# Binder substitutions at the surface of UPF0303 protein GKA01_03650

The target was UPF0303 protein GKA01_03650 from Acetobacteraceae.

Target sequence: MAIADDLRMIAKQERELVFAKFDEADAWQLGQFLREWGHTNRAPITIDVRTFNRPLFFFALPGSTPDNTDWIRRKCNVAERYRRSSYAIGLEMTAKDATLEELYGLPLFDYASSGGSFPIMLDKTGMIGSVTVSGLDQRDDHMLVVRAICAVLELDVEHYILEDDKGA

Starting binder sequence: MSPSAQEAERLYQELNQVFDENPSDAASELKKAALRILRAVLAGDNAGAARMVARLRDRYELFGTIMGAAQEAREIIDRMERVQGRRN

Here is the predicted structure of the unmutated complex.
């Protein structure tokens, strides 16, 4: 797994997975995709779709715990601060052999540089909120969110897949 | 490779297996921390490794409160602490 290849693909995801508009119906579609996926796969995930002003969709599937809700909060804080997915920030920290706390004083209590939170980007406006999942391994949390966004935008997810085993 | 580095590598591999069998956000963070400890041991920075093990213990207690601690991961982290923190 080559971090540089993943970061290039995630940069493409962040640049291209952009909404022309985003309202409560879009949030519902994102939430329903994630909820249906989690139900079908018996995945113990918690789902949060929000703008910075308010939550729009929240759902905890069977097997998830209150800890997942706190992971969502901390992942969202990273995405909001950096205007990038939490997985991209996590991969950059891994490449630097460091943590956000060590380099920037951002406490673990409030920031999780772990995959699973992705910006809701509006064309010409910028980031207005986030789609966040907690409950799987961080790479799977991240890709599940990407899949949901692709589904709502009617984009072919094959153009946005992180590649396995590209480099060790 | 020193016996200490061999033991650290074995413990890291055991941690990875536990976390692969029990995927979660907290498991992902613990894997990242364990990898950093292994790198320090392989570089011969035993003091740095010992400090990182102590911090991992503190962070595991925080993560355990958040996630509901995985018994297997706790046992393996305790073993890593013994190797790095009490070797002097």

Every structure and binding outcome described here was predicted by computation, not measured.

## Helix 2 and the loop leading into it

Introducing S to R at position 24 into the binder decreased its predicted affinity for the target. S24 lay in a loop, just grazing the target's G135, L136 and D137, and with arginine the binder could not be placed reliably. The long side chain may have been hard to accommodate so near the target's backbone. The starting design remained the running best.

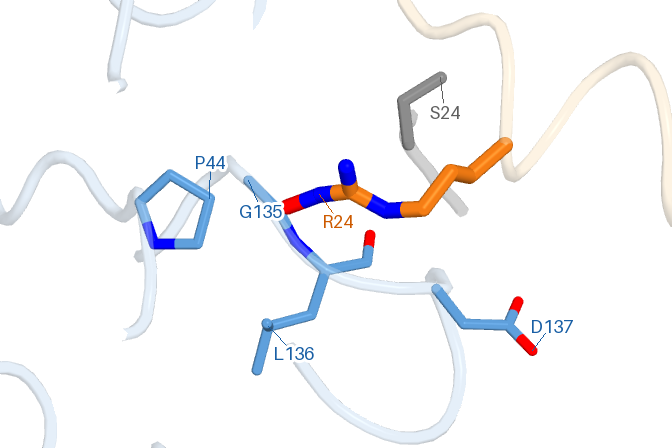
S to R at binder position 24 near target G135, L136 and D137, with the old side chain gray, the new one orange and target residues blue. Here and below, any dashes link polar atoms that lie close in one sampled model; a bond that most other predictions lack is treated as absent in the text.

The form of the binder with E to K at position 29 was predicted to grip the target less tightly. E29, in helix 2, had rested against the target's W71, whereas the lysine candidate had no dependable binding arrangement. Reversing the charge may have been unfavorable near the target's basic R74, and the substitution was dropped.

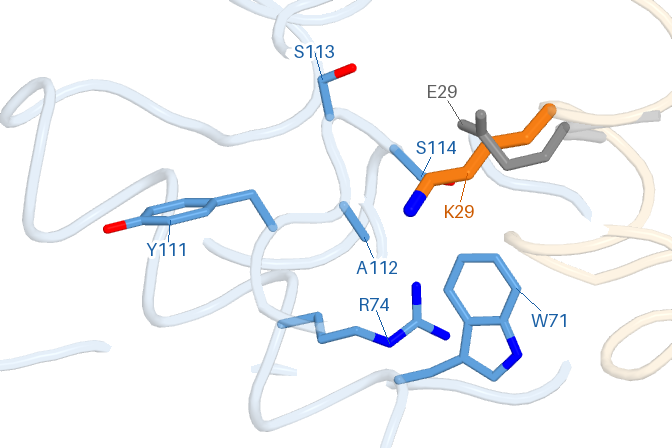
E to K at position 29, laid onto the earlier pose, near target W71, R74 and S113.

For A to H at position 33 together with R to H at position 36, the computed binding outcome relative to the running best was a gain. Position 33 made no lasting contact before or after. R36 had formed salt bridges with the target's D97 and E102; H36 gave these up but still packed against D97 and hydrogen-bonded to it. In helix 3, binder L62 newly met target F109, and binder F63 met target R74. This added packing may have helped, although neither substitution could be credited alone. Both were carried forward.

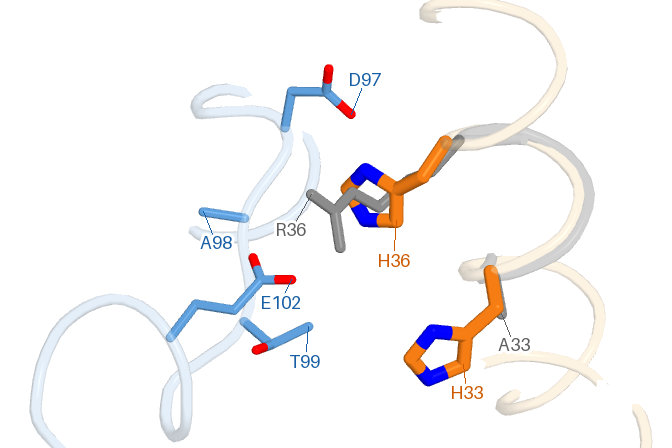
R to H at position 36 and A to H at position 33, with target D97, A98, T99 and E102.

With D to E at position 25, the predicted verdict was that binding worsened sharply. Binder D25 had packed against the target's W71 and S134, formed a salt bridge with K75, and hydrogen-bonded to S134 and the backbone of G135. The glutamate candidate found no convincing placement and was discarded. Since the charge was unchanged, one extra methylene probably pushed the carboxylate out of register with these partners.

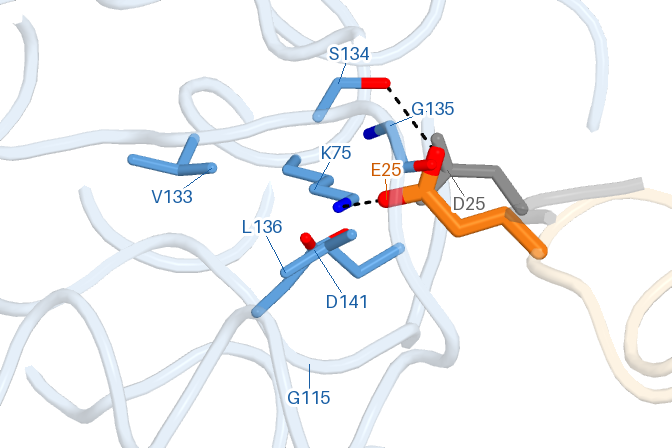
D to E at position 25, with target K75, S134, G135 and D141.

Introducing H to Y at position 36 increased the binder's predicted affinity. Histidine had engaged only the target's D97. Tyrosine packed against both T94 and D97 and hydrogen-bonded to the backbone of M93 and A98, suggesting that its longer reach and hydroxyl suited this junction of helix and loop. Y36 entered the running best.

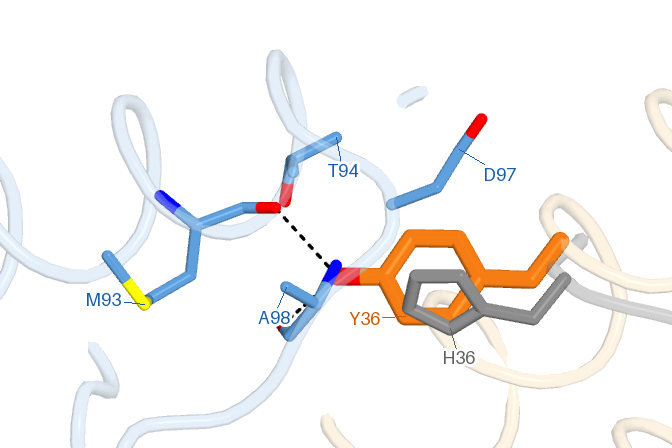
H to Y at position 36, with target M93, T94, D97 and A98.

## Helix 3 and the neighboring contacts

The form carrying D to T at position 25 and L to F at position 62 was expected to grip the target far less tightly. Its position on the target was uncertain, and it was set aside. Threonine lacked the charge with which D25 paired with target K75, while phenylalanine added bulk where L62 had met target F109. The earlier glutamate result made position 25 a suspect, but the two effects were not separated.

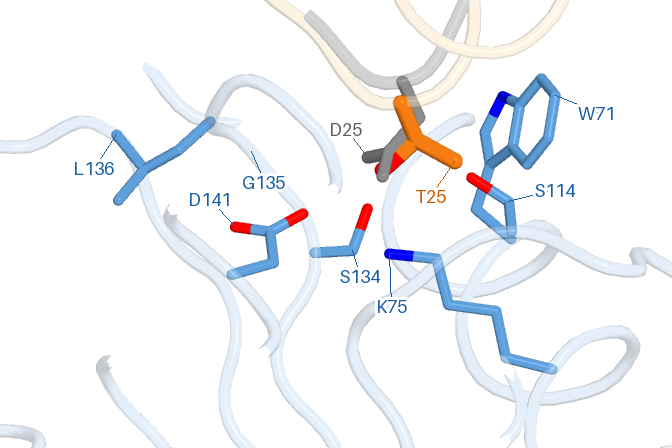
D to T at position 25, laid onto the earlier pose, with target W71, K75 and S134.

The next candidate combined Y to R at position 36, R to Y at position 39 and L to S at position 62, and its computed outcome against the running best was a loss. R36 regained its salt bridges with target D97 and E102. However, Y39 lost arginine's salt bridge to D97 and its hydrogen bond to the T94 backbone, and S62 no longer reached F109. Binder F63 also came away from target R74 and L108. These losses plausibly outweighed the restored charge pairs, and none of the substitutions was kept.

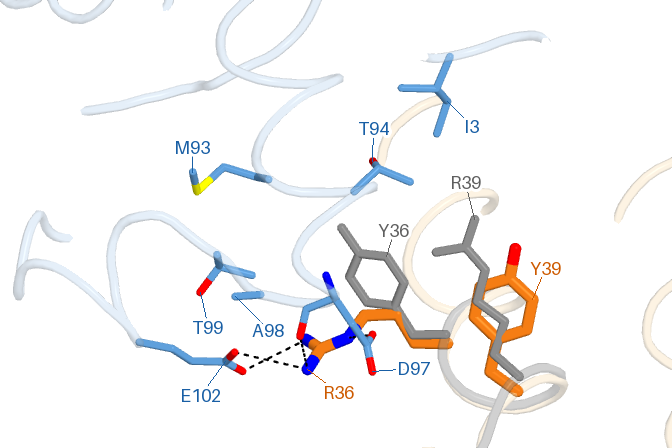
Y to R at position 36 and R to Y at position 39, with target T94, D97 and E102.

For L to Q at position 62 alone, the modelled verdict was that binding worsened. Leucine had packed against the target's F109, but glutamine only brushed L108, and binder E29 lost contact with target W71. A polar amide was probably a poor match for this hydrophobic patch, so leucine stayed.

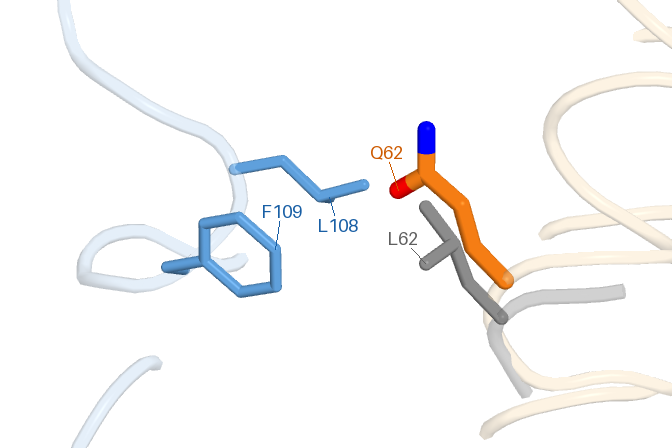
L to Q at position 62, with target L108 and F109.

## The binder's loops and the contacts around target D137

Introducing S to G at position 24 lowered the predicted affinity, and serine was retained. Both residues made only glancing contact with the target's G135, L136 and D137, so the contacts did not explain the difference.

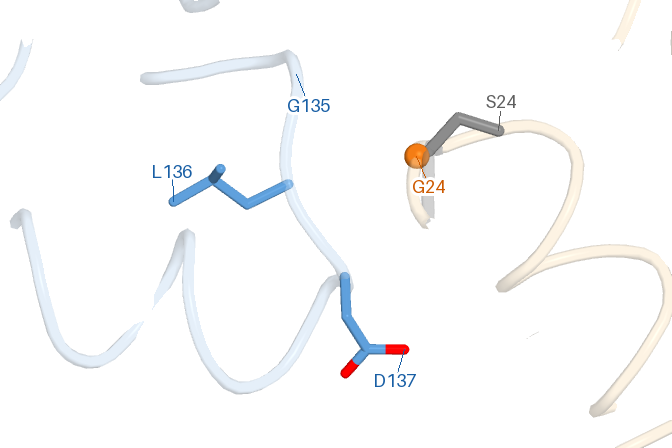
S to G at position 24, with target G135, L136 and D137.

The form with I to T at position 66 was predicted to hold the target more tightly. In the loop after helix 3, isoleucine had pressed a nonpolar side chain against the target's D67. Threonine kept the branched shape and made a hydrogen bond to D67, a likely better match for an acidic neighbor. T66 joined the running best.

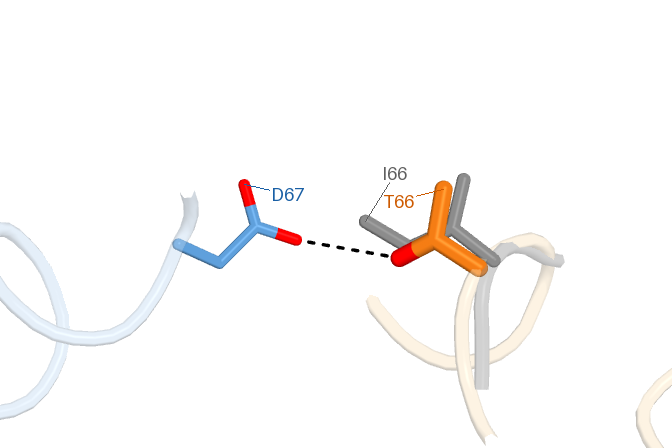
I to T at position 66, with target D67.

For P to K at position 23 with S to V at position 28, the computed outcome against the running best was a large loss. Binder P23 had packed against target D137, while S28 had hydrogen-bonded to D137 and the backbone of Q138. The candidate yielded no trustworthy complex and was not pursued. Losing proline's rigidity, serine's hydroxyl or both could have been responsible.

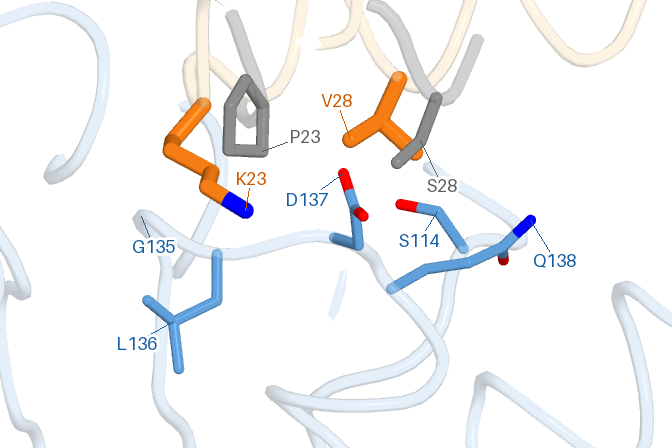
S to V at position 28 and P to K at position 23, with target L136, D137 and Q138.

With S to G at position 24, K to R at position 31 and Y to R at position 36 together, the predicted verdict was that binding improved. G24 still only skimmed the target. K31 had lacked a steady partner, but R31 formed a salt bridge with target D137. R36 exchanged tyrosine's contacts for salt bridges with D97 and E102, packing against D97 and a hydrogen bond to its backbone. Binder K32 also gained a hydrogen bond to target S114.

Because G24 and R36 had each appeared in a candidate that fared worse, the new R31 bridge was an attractive explanation, but it was never tested alone. All three substitutions were carried forward.

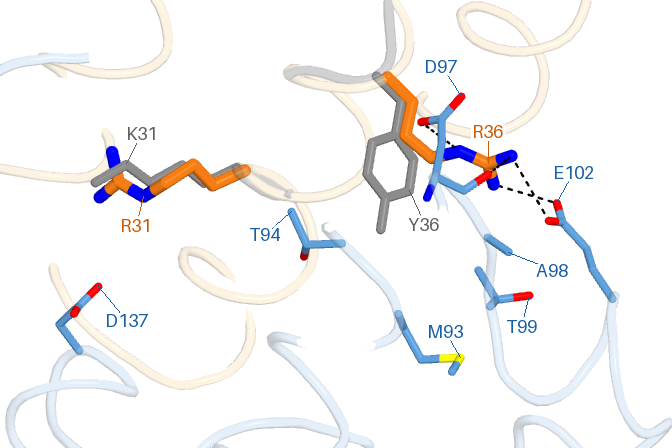
Y to R at position 36 and K to R at position 31, with target D97, E102 and D137.

Introducing P to V at position 23 greatly decreased the predicted affinity. Valine packed against target L136 instead of D137, and binder D25, R31 and K32 lost their links to target N68, D137 and S114, respectively. New contacts from binder R55 and L62 evidently did not compensate. Proline, which was retained, may have held the loop in a shape that aligned helix 2 with the target.

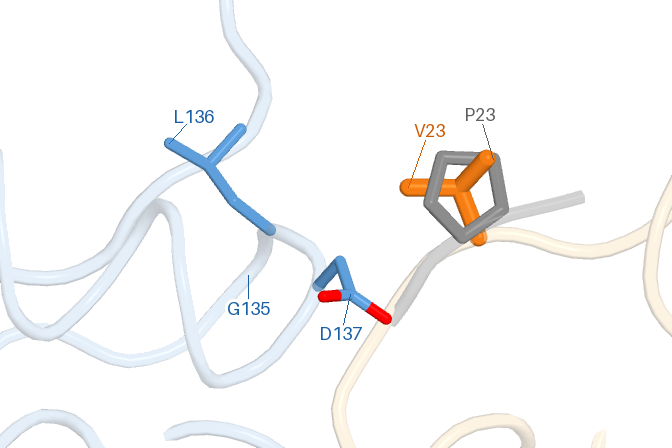
P to V at position 23, with target G135, L136 and D137.

## Charged contacts and the approach to helix 2

The form with R to D at position 55 was expected to grip the target less tightly. In helix 3, R55 had formed a salt bridge with the target's E102. Aspartate put a negative charge beside that glutamate, presumably turning attraction into repulsion, and arginine was kept.

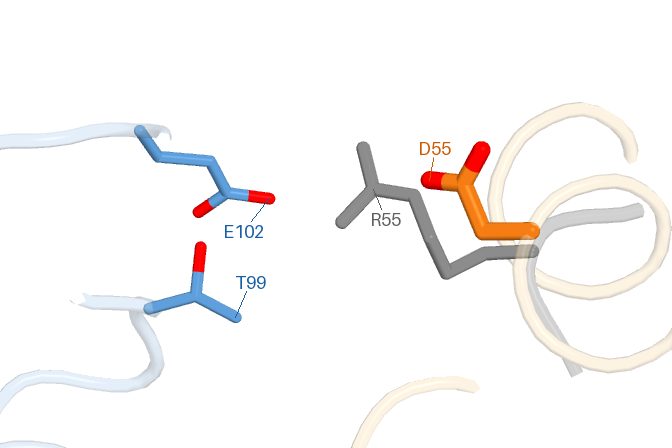
R to D at position 55, with target T99 and E102.

For P to L at position 23 with D to P at position 25, the computed outcome relative to the running best was a heavy loss. No reliable binding mode emerged, and the candidate was dropped. It removed both the proline that met target D137 and the carboxylate that engaged N68, K75 and S134. Each position had already been sensitive to a single substitution, so either could have accounted for the result.

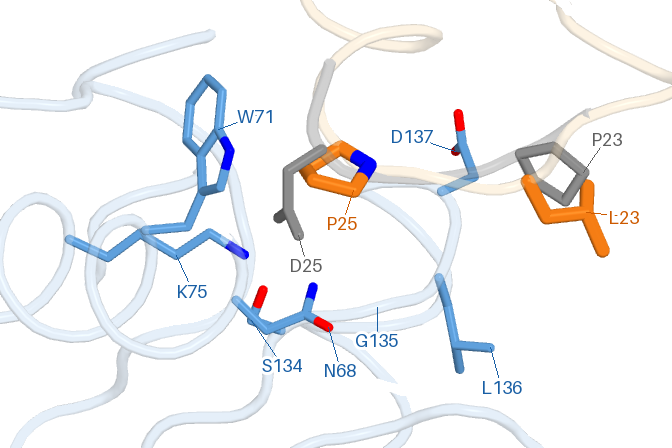
D to P at position 25 and P to L at position 23, laid onto the earlier pose, with target K75, S134 and D137.

With N to H at position 22, the predicted verdict was that binding held about steady. Neither side chain made a persistent contact from this loop position, which probably explained the indifference. The running best kept N22.

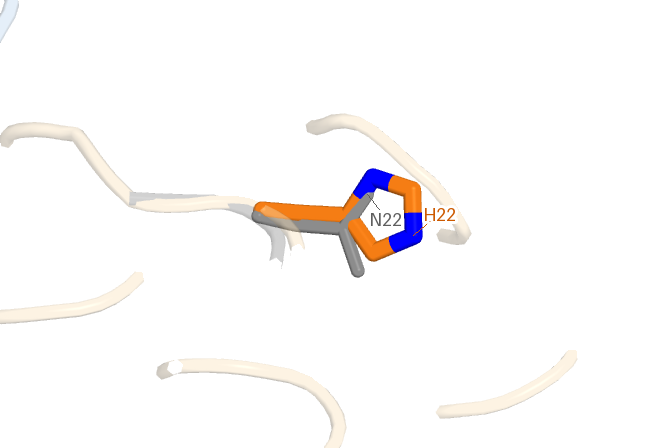
N to H at position 22, with no target residue near enough to be drawn.

## What the target wants from a binder

The best design overall came from the combined substitutions at positions 24, 31 and 36. It differed from the start by G24, R31, H33 and T66, with position 36 back at arginine. Its interface was modelled with confidence, and it was predicted to bind far better than the starting design.

Final binder sequence: MSPSAQEAERLYQELNQVFDENPGDAASELRKHALRILRAVLAGDNAGAARMVARLRDRYELFGTTMGAAQEAREIIDRMERVQGRRN

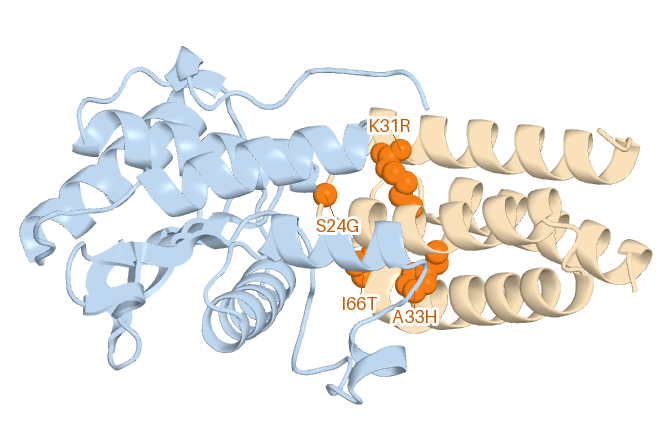
The final complex, with the target pale blue, the binder pale orange and side chains that differ from the start as orange spheres.

The predictions favored a precisely placed polar anchor: binder D25 against target N68, W71, K75 and S134, with P23 in the preceding loop. The nearby S28 supplied a small hydrogen-bonding side chain for D137 and Q138, though it was never varied alone.

They also favored basic side chains facing the target's acidic residues, with binder R31 at D137, R36 and R39 at D97, R55 at E102 and R59 at E101. Position 36 was accommodating, since tyrosine also served there. Elsewhere, the preferred design used nonpolar L62 and F63 against target F109, L108 and W71, kept E29 beside W71, and offered a threonine hydroxyl at position 66 to D67.

The predictions argued against replacing P23 or D25, even with glutamate for the latter. They also disfavored arginine at position 24, lysine at 29, aspartate at 55 and a polar side chain at 62.